Designing a nanobody against a LysR family transcriptional regulator

Target, a gammaproteobacterial LysR family regulator or one domain of it: MLANLEVKWLYDVIALEESRSFTLAAKARNISQSSFSRRIQSLEASLGFSIFDRSANPLQLTNRGKIFVGYARNMLDDMDFQISRIKGLNNTTQKIRIDAAPSLSVLITAGDHRRLHRP

Starting nanobody: QVQLQESGGGLVQAGGSLRLSCAVSGILVSKNAMYWYRQAPGKQRELVAIIYRFNPSTYADSAKGRFTISRDNTKNTVYLQMDNLKPEDTAVYYCNALYNSEDYWGQGTQVTVSS

Co-folded model of the target and the binder:
Amino acid sequence: MLANLEVKWLYDVIALEESRSFTLAAKARNISQSSFSRRIQSLEASLGFSIFDRSANPLQLTNRGKIFVGYARNMLDDMDFQISRIKGLNNTTQKIRIDAAPSLSVLITAGDHRRLHRP
Amino acid sequence: QVQLQESGGGLVQAGGSLRLSCAVSGILVSKNAMYWYRQAPGKQRELVAIIYRFNPSTYADSAKGRFTISRDNTKNTVYLQMDNLKPEDTAVYYCNALYNSEDYWGQGTQVTVSS
């Protein structure tokens, strides 16, 4: 059940997708490769499905893994955005910018069909 | 449509420096992992450096301490600063992006290091 899902595991799974290597991902997350692998296994056990196809060379995501990683990115983006807004609630010197920044995130299309804040 | 265009390659003397650029369109370099690869004649394409979205950059052993990957989010551009170049660094250098589980590649830029 999701009650035991840890936020650090979301960063772990994204690092593994991006590096395509358990060794490189563990280095990026600053932990041993064995500890990193155990954290990924814990995440997959908590979800009840595999995210990575370990038989593939190079390492690949499963179809369910692609969908989950997309959700993981969206969850982290939303948390970062909302925390930043909370920090600014009582800052009377903060000017709201009206021009949309070109850096607005490109949404991962898997699993997120609501396009909040879109014209 | 994701497009990547490398520049900044050329001929350089051993011990010298070059900065490669990768201009990116169709995705934001701030929101996606970006990569530099290289391919020397007769060899397989090999990873040089990764700049991650959330984590510190990582480097191949041959590049560590000499090369630096960076990005400019305003210009949507990724860089590879290469210092203390050696003849063994001679290769075509490729920019790569992972987006929606698909790889996108530039056409490459030639780096030649003379002794």

The site is largely helical. Target E18 and S19 meet binder A33, Y35, I50 and Y52, while the nanobody's CDR2 loop also reaches target Y11, I14, A28 and R29, and CDR3 reaches E17 and R20. Numbering runs sequentially along each chain, with no antibody scheme, and mutations are always in the binder. The structures are computed, so every effect on binding is a prediction, not a measurement.

Round 1. Q: In CDR1, K31 grazes target D77 and A33 rests against target E18, while N100 in CDR3 makes no lasting contact. Are K31V, A33R and N100S together tolerated without loss of predicted affinity?
A: No, it falls sharply, and the binder cannot be placed reliably. Arginine may be too large for position 33, but any of the mutations could be responsible.

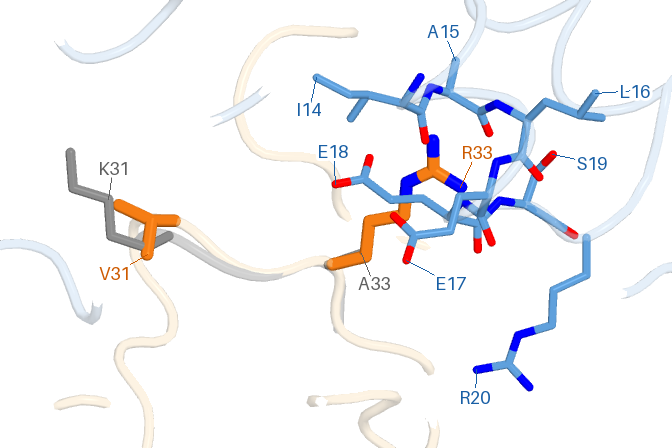
Binder mutations A33R and K31V, overlaid on the earlier pose near target E17, E18 and S19, with old side chains gray, new ones orange and target residues blue. Each close-up shows one of several predicted models, with close polar atoms joined by dashes; the discussion ignores those that don't recur across predictions.

Round 2. Q: A33 touches target E18, Y52 lies across target E18, S19 and A28, and P56 brushes A28. Suppose A33H, Y52I and P56A are introduced. What happens to binding?
A: It is predicted to weaken greatly, with no dependable pose. Both residues beside E18 change shape at once, which may spoil the fit.

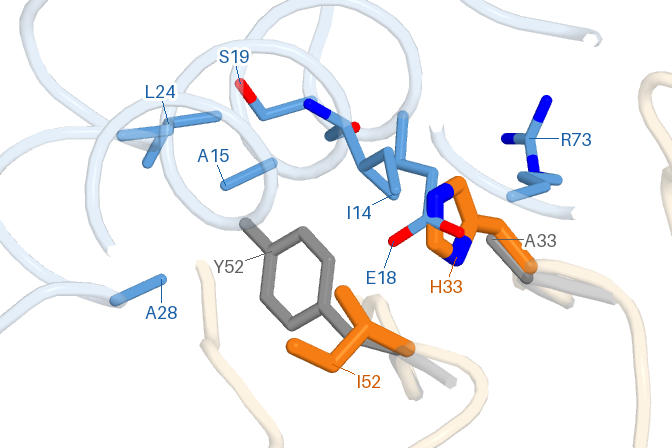
Y52I and A33H, overlaid on the earlier pose near target E18, S19 and A28.

Round 3. Q: Y52I alone replaces the CDR2 ring that covers target E18, S19 and A28. Does this variant outperform the best design so far?
A: No, its predicted binding is far worse and its placement uncertain. Isoleucine is hydrophobic, but its short, branched side chain probably cannot span the surface that a flat ring covers.

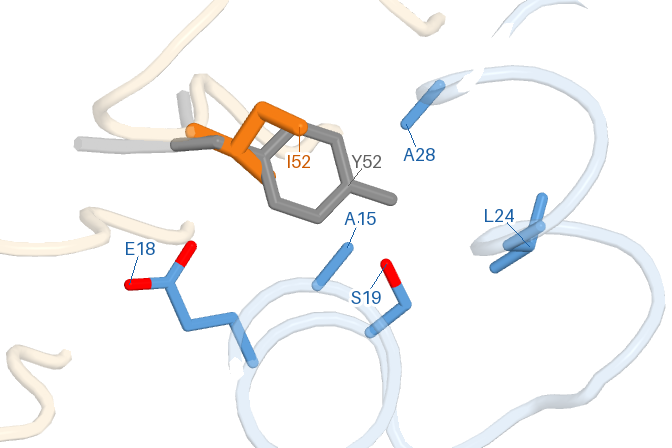
Y52I beside target E18, S19 and A28.

Round 4. Q: A33 and Y52 both touch target E18, and D103 in CDR3 forms a salt bridge with target R20. True or false: combining A33Q, Y52F and D103E makes a weaker binder.
A: True, a much weaker one in the model, with no clear pose. The ring and the negative charge are both retained, making the added bulk at 33 a suspect, though an unproven one.

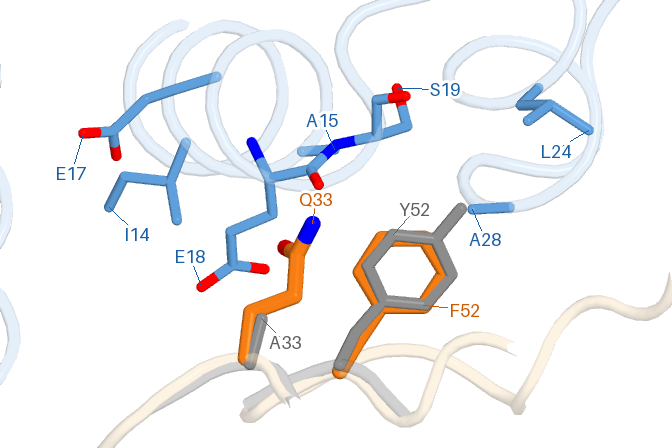
Y52F and A33Q, overlaid on the earlier pose near target E18, S19 and A28.

Round 5. Q: S30 in CDR1 has no consistent contact with the target. Would S30H be a stronger or a weaker candidate?
A: Neither; predicted binding is about equal. Histidine finds no lasting partner either, so the position seems to lie outside the interface. S30 stays.

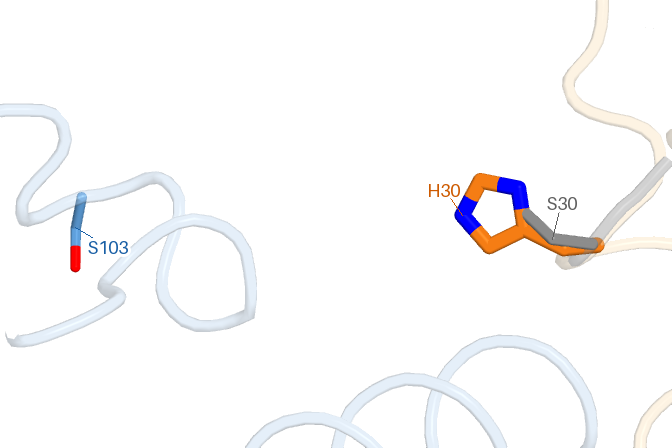
S30H with target S103.

Round 6. Q: In CDR2, I50 touches target S19, Y52 covers target E18, S19 and A28, and T58 meets A28. Should I50P, Y52R and T58H together be considered a gain of binding?
A: No, a large loss is predicted, and no convincing complex forms. Proline may distort the strand and arginine removes the ring, but their effects cannot be separated.

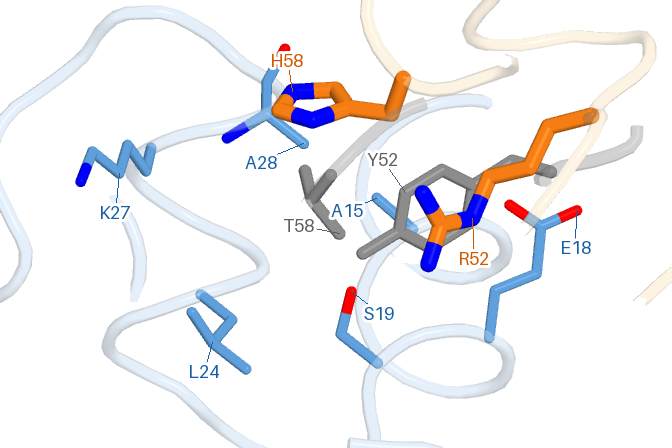
Y52R and T58H near target S19, L24, K27 and A28.

Round 7. Q: Y35 lies against target E18 and hydrogen bonds to its backbone, I50 touches target S19, and Y52 touches both. Are Y35F, I50L and Y52E tolerated without loss of predicted affinity?
A: No, it drops steeply, leaving the pose unresolved. Phenylalanine lacks the hydroxyl for that bond, and glutamate brings a negative charge toward E18; either could hurt.

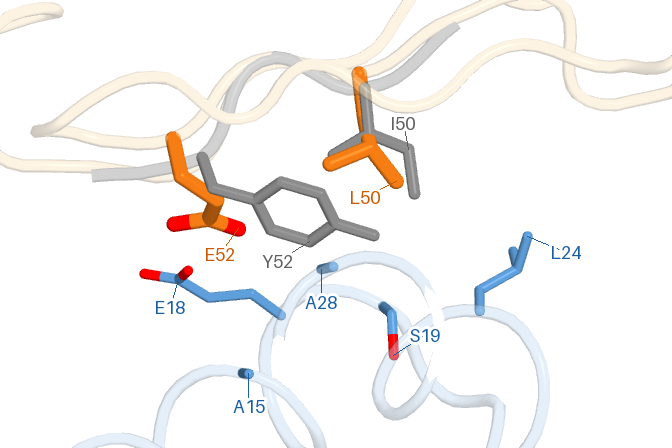
Y52E and I50L, overlaid on the earlier pose near target E18, S19 and A28.

Round 8. Q: P56 in CDR2 only brushes target A28. Suppose P56F is introduced. What happens to binding?
A: It is expected to weaken greatly, and the binder has no settled position. A light contact need not mean spare room: the large ring may crowd the target or reshape the loop.

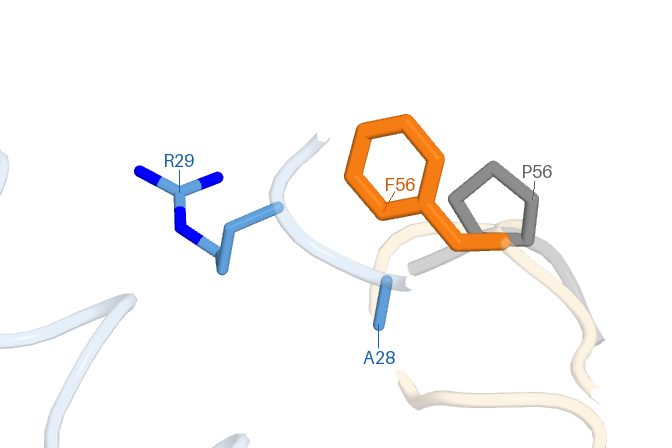
P56F beside target A28 and R29.

Round 9. Q: L28 in CDR1 does not regularly touch the target. Does L28I outperform the best design so far?
A: No, their predicted binding is alike. Isoleucine also stays clear, as one might expect of a conservative swap away from the interface. L28 is kept.

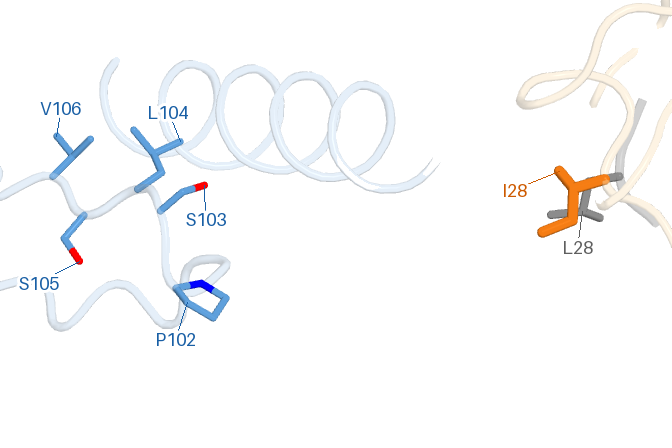
L28I with target residues P102 to V106.

Round 10. Q: L98 in CDR3 leans on target E17. True or false: L98M makes a weaker binder.
A: True, predicted binding declines and the pose becomes uncertain. Leucine's compact branch may suit the carbon portion of E17 better than flexible methionine does.

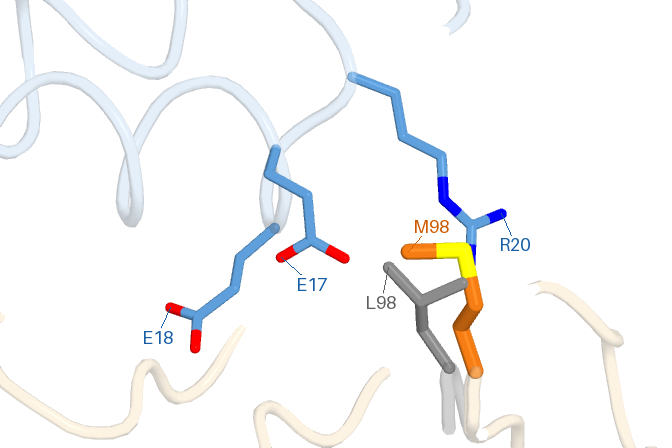
L98M beside target E17, E18 and R20.

Round 11. Q: Y52F alone removes the hydroxyl from the ring lying over target E18, S19 and A28. Would this be a stronger or a weaker candidate?
A: Stronger, by prediction, and it becomes the best design so far. F52 still covers E18 and A28, though no longer S19. The hydroxyl had no evident hydrogen bond to the target, so burying it may have been costly. The loss in round 4 now points to A33Q, D103E or the combination.

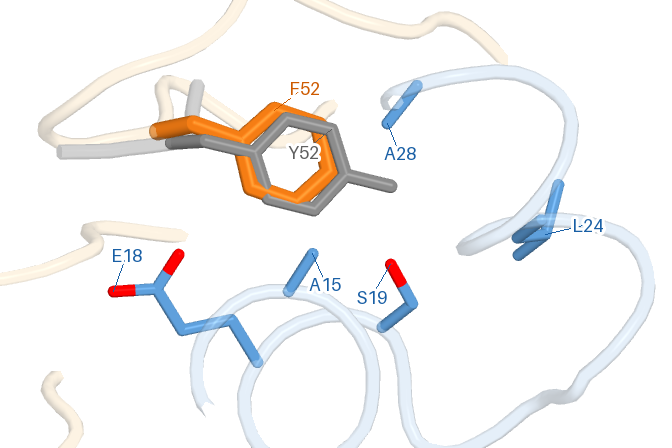
Y52F beside target E18, S19 and A28.

Round 12. Q: A33 sits against target E18. Should A33R, on its own, be considered a gain-of-binding variant?
A: No, the predicted loss is large, with no reliable pose. Opposite charges help only if the side chain fits. Histidine and glutamine here also came with heavy losses, alongside other mutations, which suggests a lack of space.

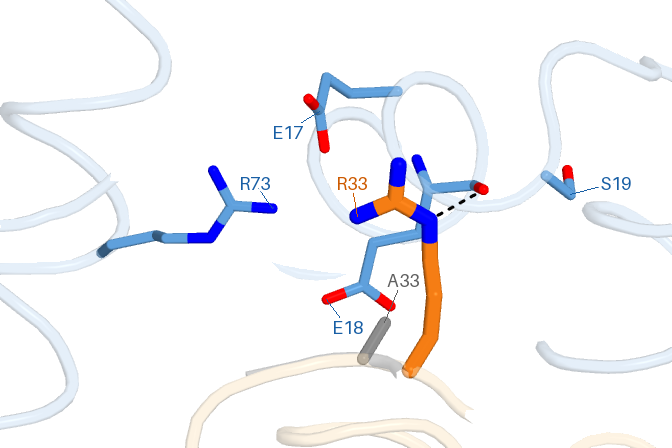
A33R beside target E17, E18 and S19.

Round 13. Q: A33, F52 and L98 all touch target E18, with F52 also reaching target A28 and L98 target E17. Are A33K, F52K and L98N tolerated without loss of predicted affinity?
A: No, much of it is lost, along with any definite pose. The nonpolar cover around E18 turns polar, and potential charge pairing apparently does not compensate.

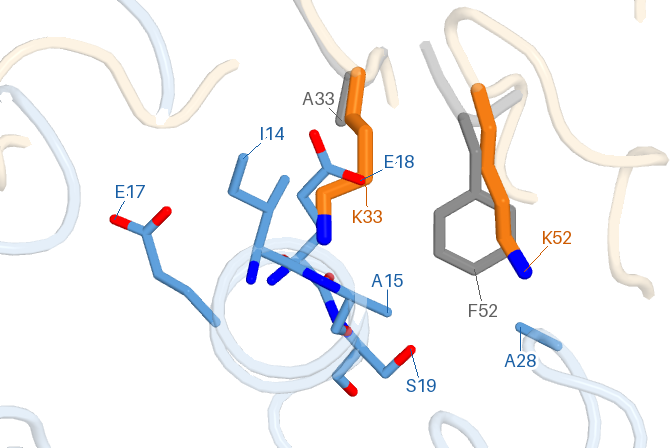
F52K and A33K, overlaid on the earlier pose near target E17, E18 and A28.

Round 14. Q: I50 now has no persistent contact, F52 covers target E18 and A28, and L98 meets target E17 and E18. Suppose I50K, F52G and L98I are introduced. What happens to binding?
A: It is predicted to weaken severely, and the complex is poorly defined. Glycine removes the whole ring, a plausible cause given round 3, although the other mutations may contribute.

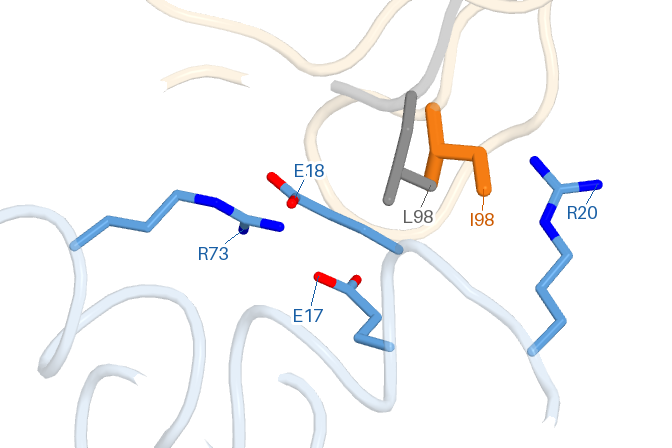
L98I, overlaid on the earlier pose near target E17, E18 and R20.

Round 15. Q: Y35 lies against target E18 and bonds to its backbone, T58 grazes target L24, and Y59 has no regular partner. Does the variant with Y35R, T58V and Y59R outperform the best design so far?
A: Yes, by a wide predicted margin, and all three mutations carry forward. R35 keeps the backbone bond, V58 settles against target K27 and A28, and R59 remains unengaged. Binder I50 gains target E18 and S19, and F52 gains target A15. Binder K64 no longer sits near the like-charged target K27, though the salt bridge from binder D103 to target R20 disappears. Closer nonpolar packing may explain the gain, but no single mutation can be credited.

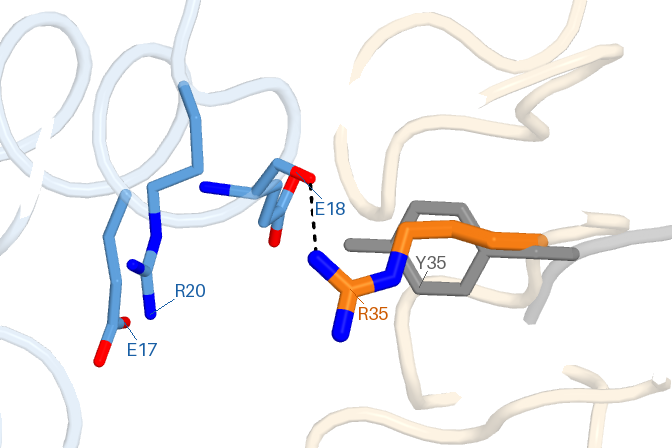
Y35R beside target E17, E18 and R20.

Round 16. Q: R35 hydrogen bonds to the backbone of target E18. True or false: R35P makes a weaker binder.
A: True, a far weaker one as modelled. P35 loses touch with the target and the pose shifts: binder I50 leaves E18, while binder L47 meets target L24. Unlike tyrosine and arginine, proline cannot donate a hydrogen bond, and it may also distort the strand.

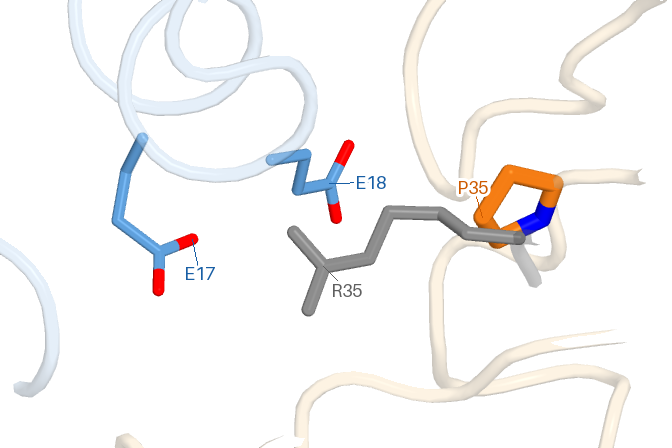
R35P beside target E17 and E18.

Round 17. Q: R53 forms a salt bridge with target D77 and bonds to target E18 through its own backbone, while P56 and R59 lack stable contacts. Would combining R53S, P56A and R59W give a stronger or a weaker candidate?
A: Stronger, the prediction says, and all three are kept. S53 gives up the salt bridge but retains the backbone bond and adds a side-chain bond to E18. A56 rests on target A28, and W59 skims target L24 and K27. Binder F54 leaves target L76 and gains A15, A28 and R29. Smaller residues may let CDR2 sit closer, though the individual contributions are unknown.

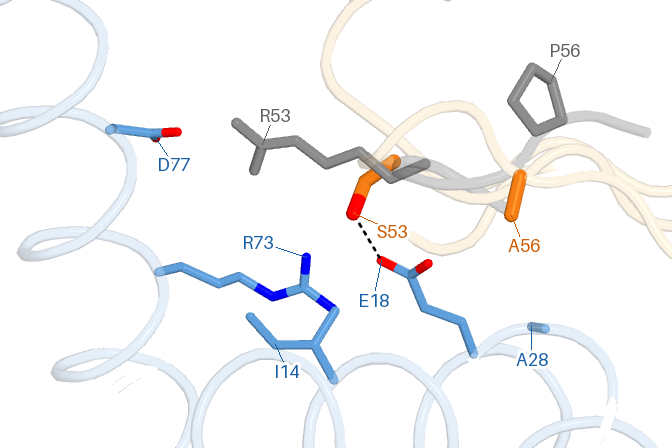
R53S and P56A near target E18, A28, R73 and D77.

Round 18. Q: F54 nestles among target Y11, I14, A15, A28 and R29. Should F54W be considered a gain-of-binding variant?
A: No, it loses predicted binding. W54 retains only I14 and A15, and binder A56 slips off A28. The larger ring probably cannot seat as deeply, so F54 stays.

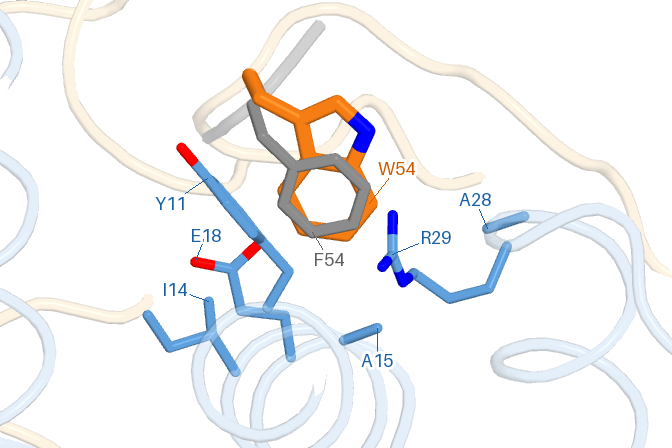
F54W among target Y11, I14, A15, A28 and R29.

The best design overall comes from round 17. It carries Y35R, Y52F, R53S, P56A, T58V and Y59W relative to the start, and is predicted to bind far better, with a well-defined interface.

Final nanobody: QVQLQESGGGLVQAGGSLRLSCAVSGILVSKNAMRWYRQAPGKQRELVAIIFSFNASVWADSAKGRFTISRDNTKNTVYLQMDNLKPEDTAVYYCNALYNSEDYWGQGTQVTVSS

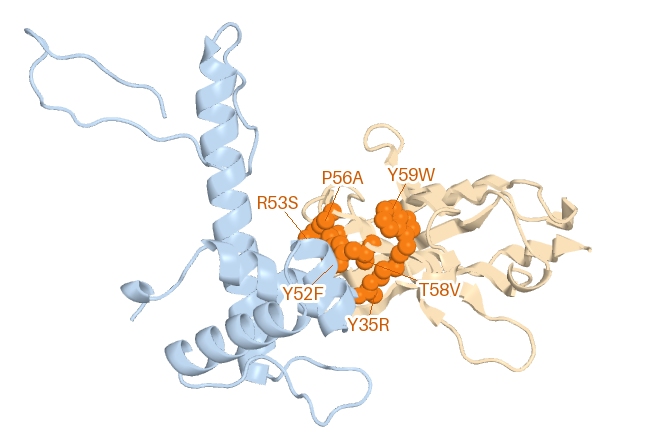
The final complex, with the target pale blue, the binder pale orange and side chains that differ from the start as orange spheres.

What does this target want? The predictions favor a close fit around its E18: small alanine at binder position 33, a donor such as arginine at 35 for the E18 backbone, and leucine at 98 against E17 and E18. Phenylalanine is favored at 52, over target A15, E18, S19 and A28, and at 54, between target Y11 and R29.

The best model also has S53 bonding to E18, I50 against target S19, and compact A56 and V58 against target A28, although none was tested alone. At the edges, binder S101 bonds to target E17, and binder D61 and D103 form salt bridges with target K27 and R20, respectively.

The predictions argue against bulk at 33 or 56, losing the ring at 52, tryptophan at 54, proline at 35 and methionine at 98. Above all, they discourage adding a positive charge simply because E18 is nearby, without asking whether the side chain has room.